A nanobody against an archaeal CYTH domain protein

The starting design is a 117-residue nanobody that sits against helices and loops of an archaeal CYTH domain-containing protein, using all three CDRs and part of its framework. All structures and binding effects described here are computed, and none has been measured.

Target sequence: MPEHMEIERRFIVDGREAKPWRAVGEAVSIEQHYGVGEWLSVEGDTLTHGGEVVAALGEQQRRHLNEVSDWTTRLRRKNATYTLTYKSRLSKDTSLELEWTVASEMAEQLLENGPFPSVRKTRYVVTRPDGFIWEVDEFEGALAGLVLAEVELQSSDQLVTMPEWVGHEITGLGSWSNRALAETLARESA

Starting nanobody: QVQLVESGGGLVQSGDSLRLSCTASGRTENIFFMGWYRQAPGKRRELVADILMGGYIDYADSVKGRFTISRDNTKDTVYLQMNSLKPEDTAVYYCNAFATRDGELYWGKGTQVTVSS

Backbone model:
């Protein structure tokens, strides 16, 4: 797999009362905030906020940051860990993703620049018998009831056995991205 | 519970336009998006267009530039303006809606669109 590439397919989970992923999956609490990259600068081999170092940049990461201009930027809290992500869509199922773990104190400082468009969800990570890893996201708050699933791929051509609870495929549909959901919620609150 | 009622289907000639509408009733305050799917004989149901209540819109590649989805000010009705229709657009067109808190997709009964040469 090429470095920094993510290949995935995304689905709506049809409105089932049964939630079989909960019985077999490991639950993770997630909060995601979008647009945080507007407050960050590339300075040499570092990404900075107000002159303070947020993350060190590898050579390929720095090259991508110089070459790509259409990043979706995200700060995710996953339980107690913060991850900064720069994501750029390459095709319907493939994205370029740069990620760094961010110290909680710096993440909190970055979030003080908000409010940022945000979503909250519980993710269940399920490894299926065919070896594919599925991530089932149960959204919270105003989006309660929405469930989306993603399967991670090694290549776009892989055949995947669909779990019974998978509904319509939404791979590559921008209106279903977490960023679009978050921005829609922010507008309705204004 | 949300109920969806489509209207506007019919028989037209290649190159014609049609406007479909879909009106939602019931617990419409939880609707997060509405959209249009279609199913031709022998094919799977496929997305045509959808609209998120925050204004984000997607189109299938096959209809971009020809079809336009929109909604009225009350947000209970969505429209699909279908221009430059082709025989390949012949299908039953279904409205759907996703309602938060219910976790379900709701479907209309469909409206037939037939495009002749």

Numbering is sequential along each chain and follows no antibody scheme. The binder's CDR2 gathers around target Ser175, while CDR1 rests on target Trp176 and a leucine-rich patch. CDR3 covers target Ile12, Leu143, Gly145 and Leu146, and the framework meets target Lys92, His168 and Leu173. Each trial modifies the running best, and only improvements are carried forward.

Trial 1 is p.Asp58Lys in CDR2, where the aspartate lies against target Leu173 and hydrogen-bonds to Ser175 and the Gly174–Ser175 backbone. The variant is predicted to bind far worse. It cannot be placed reliably, probably because lysine cannot accept hydrogen bonds as the carboxylate does.

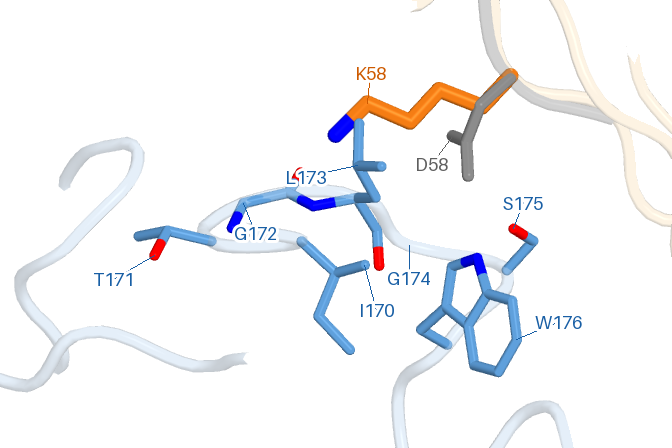
The p.Asp58Lys variant laid onto the earlier pose near target Gly174 and Ser175, with the old side chain gray, the new one orange and target residues blue. The close-ups each come from a single predicted structure, whose polar contacts are dashed; the text goes by what most predictions agree on, which may be fewer bonds.

Trial 2, p.Phe98Ser, replaces a CDR3 ring resting on target Gly145 and Leu146. Predicted binding is much worse. No dependable pose emerges, suggesting that this nonpolar patch needs more cover than a small polar residue gives.

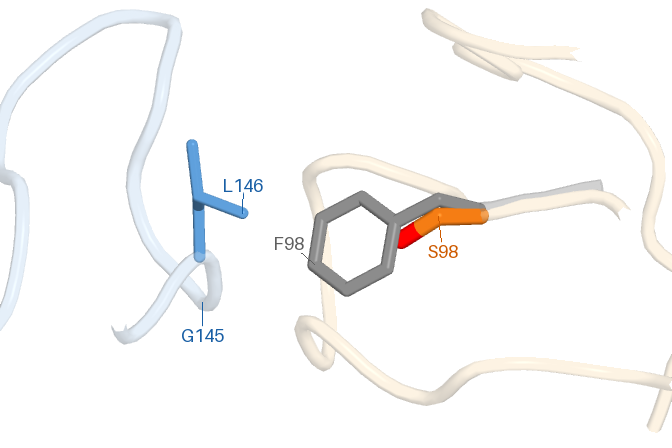
The p.Phe98Ser change beside target Gly145 and Leu146.

In trial 3, p.Asp50Ser alters a CDR2 aspartate hydrogen-bonded to target Ser175 and Trp176. The variant is predicted to bind about as well, and aspartate stays. Serine still bonds to Ser175, so a neutral polar group may suffice here.

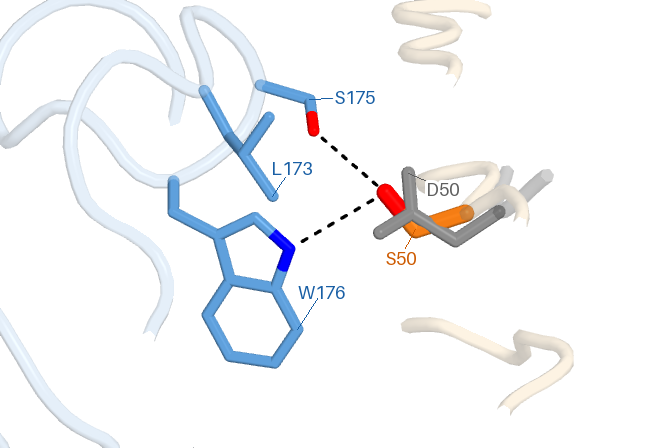
The p.Asp50Ser change beside target Ser175 and Trp176.

Trial 4 makes p.Phe32Glu in CDR1, where the ring touches target Leu143, Leu181, Thr184 and Leu185. This design is predicted to bind far worse. Its placement is uncertain, but a likely cause is negative charge brought beside the target's leucines and Glu188.

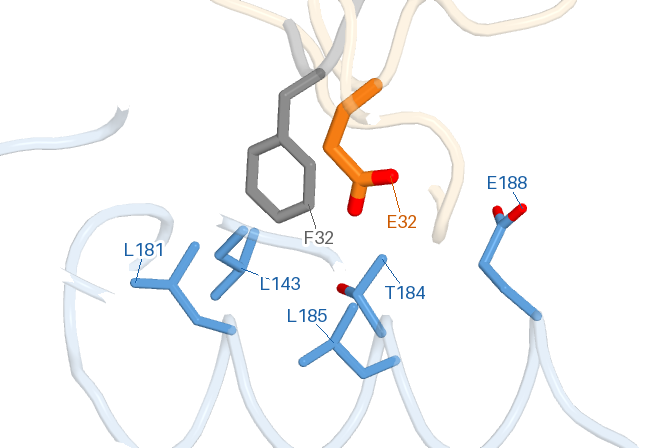
The p.Phe32Glu change with target Leu143, Leu181, Leu185 and Glu188.

Trial 5, p.Tyr56Arg, exchanges a CDR2 tyrosine that contacts target Ser175 and Ala180 and hydrogen-bonds to Glu183. The result is predicted to bind better and becomes the running best. Arginine keeps the Ala180 contact and forms a salt bridge with Glu183, which plausibly outweighs the bond lost between binder Asp50 and target Ser175.

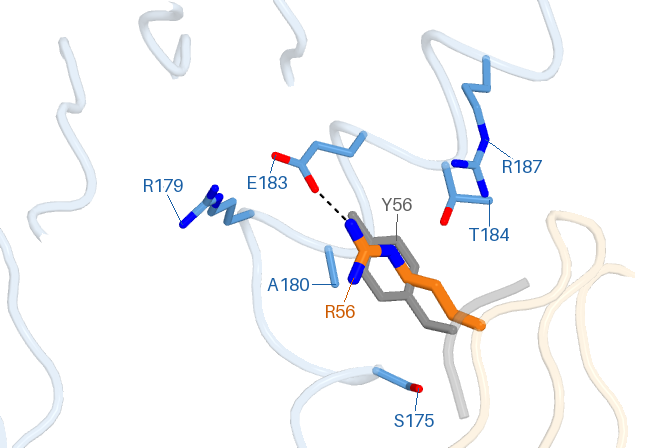
The p.Tyr56Arg change with target Ser175, Ala180 and Glu183.

Trial 6 combines p.Phe33Leu + p.Leu105Thr. The CDR1 phenylalanine leans on target Trp176, and the CDR3 leucine only grazes target Asp14. Together the changes make predicted binding far worse. Binder Leu33 still reaches Trp176, but Thr105 has no lasting partner, and binder Phe98 leaves target Gly145. Reduced hydrophobic bulk may be responsible, though neither change can be blamed alone.

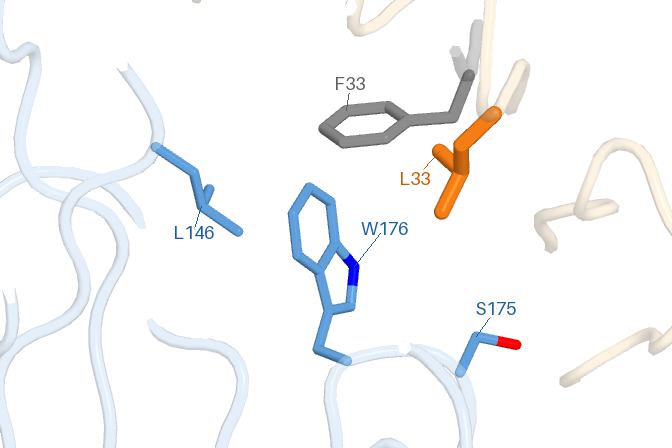
The p.Phe33Leu change with target Leu146, Ser175 and Trp176.

Trial 7 applies p.Phe33Trp to the same ring on target Trp176. The variant is predicted to bind far better and takes over as the running best. Tryptophan spans target Leu146, Ser175, Trp176 and Leu181, and hydrogen-bonds to both the backbone and side chain of Ser175. The larger ring probably fills the site more fully while adding a donor that phenylalanine lacks. Binder Tyr37 and Asp50 also gain hydrogen bonds to target His168 and Ser175 respectively, while binder Asp61 loses its salt bridge to target Lys92.

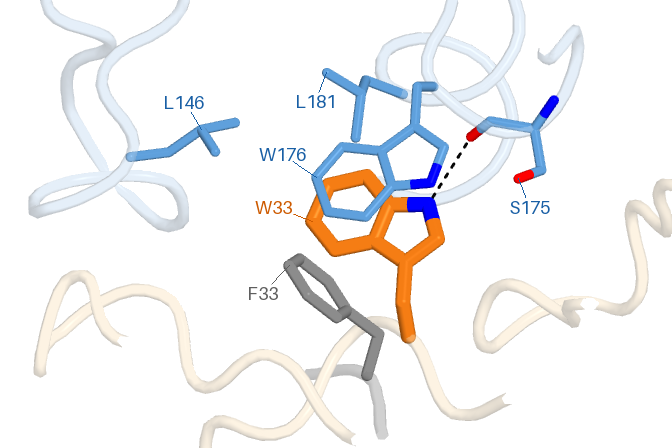
The p.Phe33Trp change with target Leu146, Ser175, Trp176 and Leu181.

In trial 8, p.Thr100Ser trims a CDR3 threonine that lightly brushes the target loop from Ala142 to Leu146. Binding is predicted to be much worse. Serine settles on target Ala142 and the pose shifts, bringing binder Arg45 onto target His168 and breaking the hydrogen bond from binder Tyr37. Threonine's methyl group may help position CDR3, since its light contacts hardly explain so large an effect.

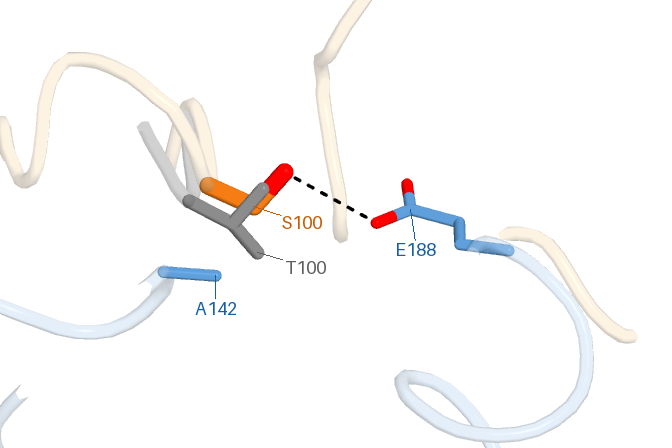
The p.Thr100Ser change with target Ala142 and Glu188, the old binder laid onto the new pose.

Trial 9 is p.Met53Arg + p.Arg56Trp in CDR2. The methionine touches target Thr184 and bonds to it through its own backbone. The arginine contacts target Ser175 and Ala180 and pairs with Glu183, but lies near the like charge of Arg179. The combination is predicted to bind better, and both changes are kept. Binder Arg53 forms a salt bridge with target Glu188, while Trp56 lies against target Ser175, Arg179 and Ala180. The new charge pair, the packing and relief of repulsion could each contribute, and the trial does not separate them.

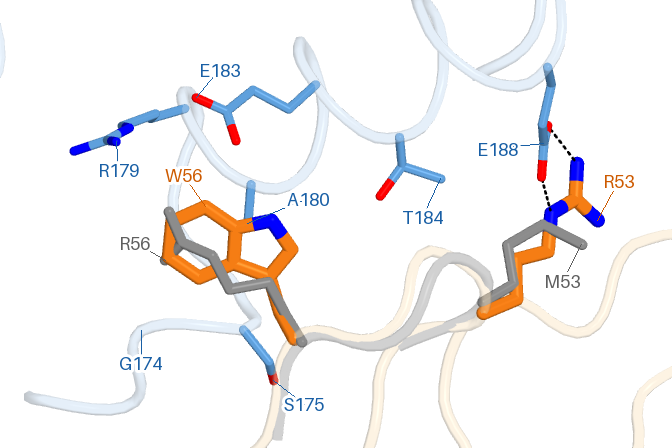
The p.Met53Arg + p.Arg56Trp changes with target Arg179, Glu183, Thr184 and Glu188.

Trial 10, p.Leu52Ile, reshapes a CDR2 side chain touching target Ser175, Ala180 and Leu181. Predicted binding is essentially unchanged, so leucine remains. Isoleucine gives up Ala180, and binder Trp33 loses a bond to target Ser175 while binder Trp56 gains one to target Glu183. These shifts may cancel.

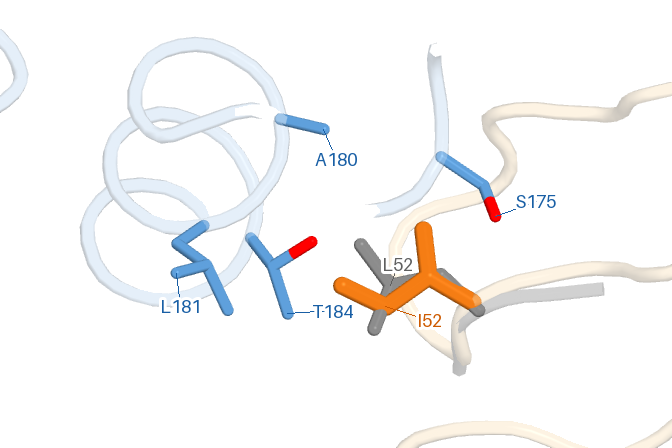
The p.Leu52Ile change with target Ser175, Ala180 and Leu181.

Trial 11 makes p.Trp33Leu, replacing the ring that bonds to target Ser175 and contacts Leu146, Trp176 and Leu181. The design is predicted to bind worse. Leucine reaches only Trp176, and binder Asp50 loses its bond to that residue. A smaller, purely nonpolar side chain apparently cannot do the indole's work.

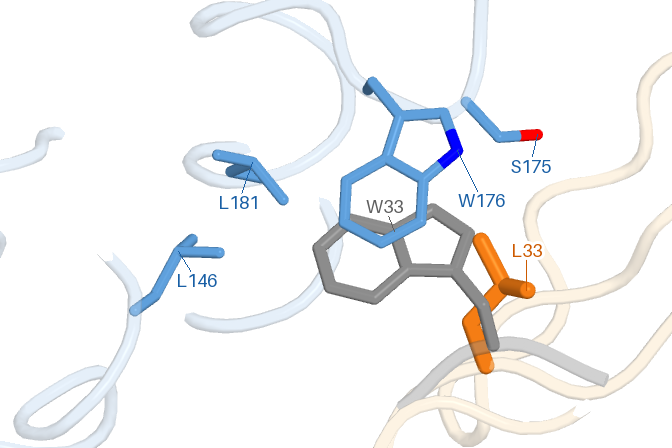
The p.Trp33Leu change with target Leu146, Ser175, Trp176 and Leu181.

Trial 12, p.Trp33Ile, starts from the same tryptophan contacts around target Ser175 and Trp176. Here the prediction is for far worse binding. Isoleucine likewise touches only Trp176. Its branching near the backbone may fit less well than leucine's shape, though the contacts do not explain the difference.

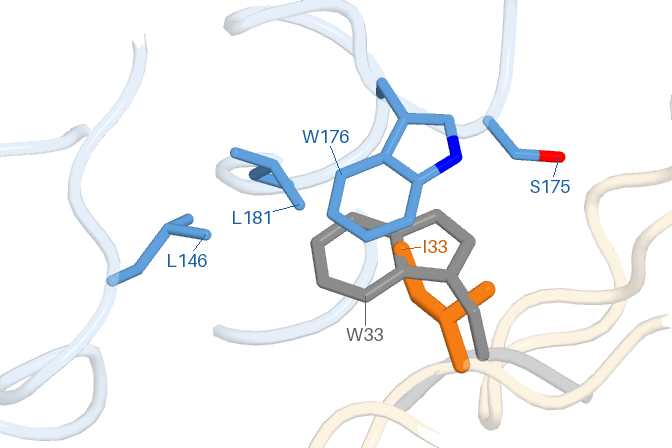
The p.Trp33Ile change with target Leu146, Ser175, Trp176 and Leu181.

In trial 13, p.Phe32Leu replaces a ring that now rests on target Leu143 and Leu185. The variant is predicted to bind similarly and is not kept. Leucine only skims target Leu143 and Leu181, suggesting that close packing here adds little.

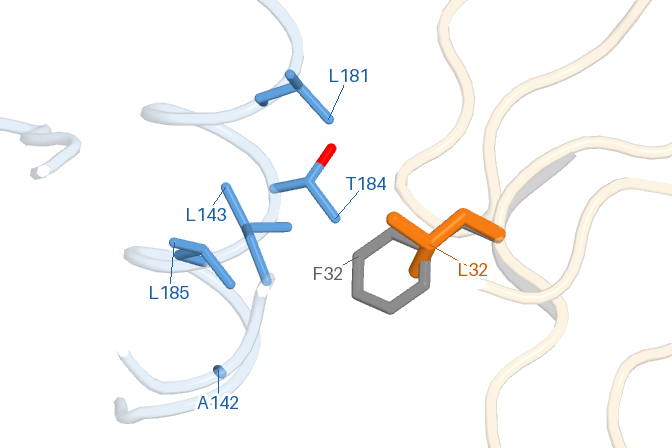
The p.Phe32Leu change with target Leu143, Leu181 and Leu185.

Trial 14 tries p.Phe32Ser at that same contact with target Leu143 and Leu185. Predicted binding again stays level, and phenylalanine is retained. Serine makes no persistent contact, while binder Thr100 picks up target Leu143. The ring seems dispensable in this design, which points to charge as glutamate's problem, although glutamate was tested in an earlier background.

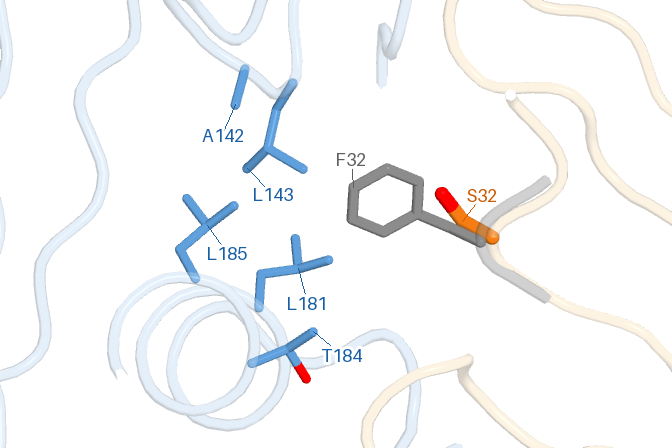
The p.Phe32Ser change with target Leu143, Leu181 and Leu185.

Trial 15, p.Asp50Gly, removes the side chain bonded to target Ser175 and Trp176. This variant is predicted to bind worse. Glycine has no stable contact, and binder Trp33 loses both target Leu146 and its bond to the Ser175 backbone. A polar residue here probably supports the neighbouring tryptophan as well as making its own bonds.

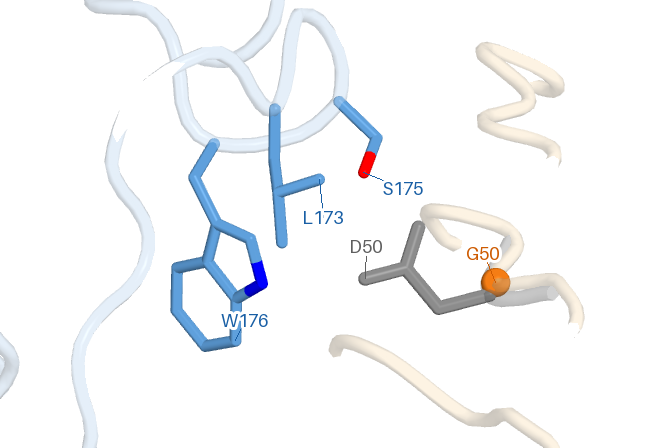
The p.Asp50Gly change with target Leu173, Ser175 and Trp176.

Trial 16 makes p.Asp50Pro at the same partner of target Ser175 and Trp176. Far worse binding is predicted. Proline scarcely reaches either residue, and hydrogen bonds disappear from binder Trp33 to target Ser175 and from binder Tyr37 to target His168. Besides lacking a polar side chain, proline may distort the binder's strand.

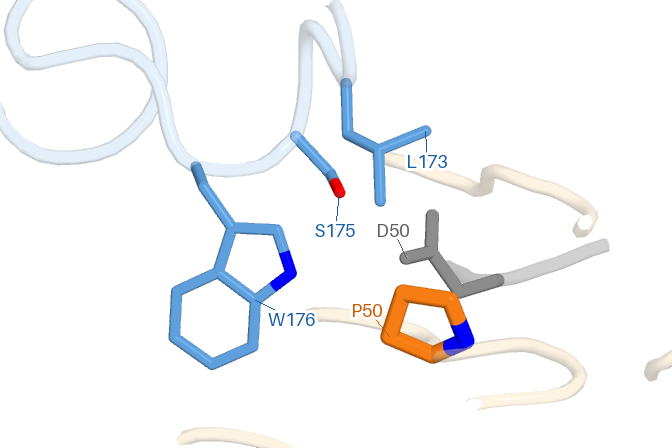
The p.Asp50Pro change with target Leu173, Ser175 and Trp176.

The best design overall comes from trial 9 and carries p.Phe33Trp + p.Met53Arg + p.Tyr56Trp relative to the start. It is predicted to bind far better than the starting nanobody, with a confidently modelled interface.

Final nanobody: QVQLVESGGGLVQSGDSLRLSCTASGRTENIFWMGWYRQAPGKRRELVADILRGGWIDYADSVKGRFTISRDNTKDTVYLQMNSLKPEDTAVYYCNAFATRDGELYWGKGTQVTVSS

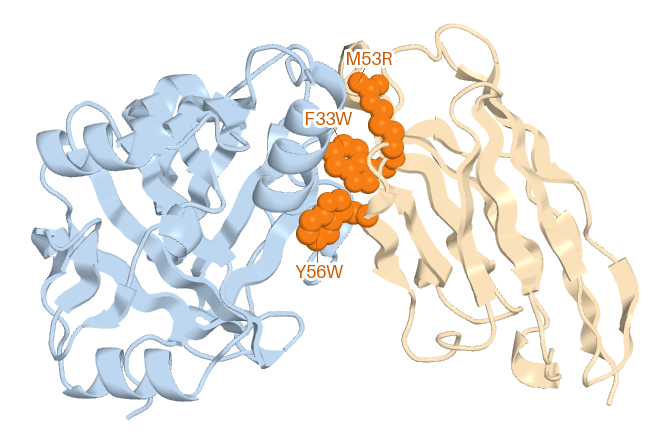
The whole final complex, with the target pale blue, the binder pale orange and side chains that differ from the start as orange spheres.

The predictions favor a binder built around target Ser175 and Trp176. They call for tryptophan at binder position 33 to combine broad packing with hydrogen bonding, aspartate at 58 to meet the target backbone, and a small polar residue such as aspartate or serine at 50. In CDR3 they favor keeping Phe98 and Thr100 over target Leu146. Along the target helix, binder Arg53 facing Glu188 and binder Trp56 against Arg179 are favored as a pair. Binder position 52 accepts leucine or isoleucine, and 32 accepts phenylalanine, leucine or serine. The predictions argue against glutamate at 32, leucine or isoleucine at 33, glycine or proline at 50, lysine at 58, and serine at 98 or 100.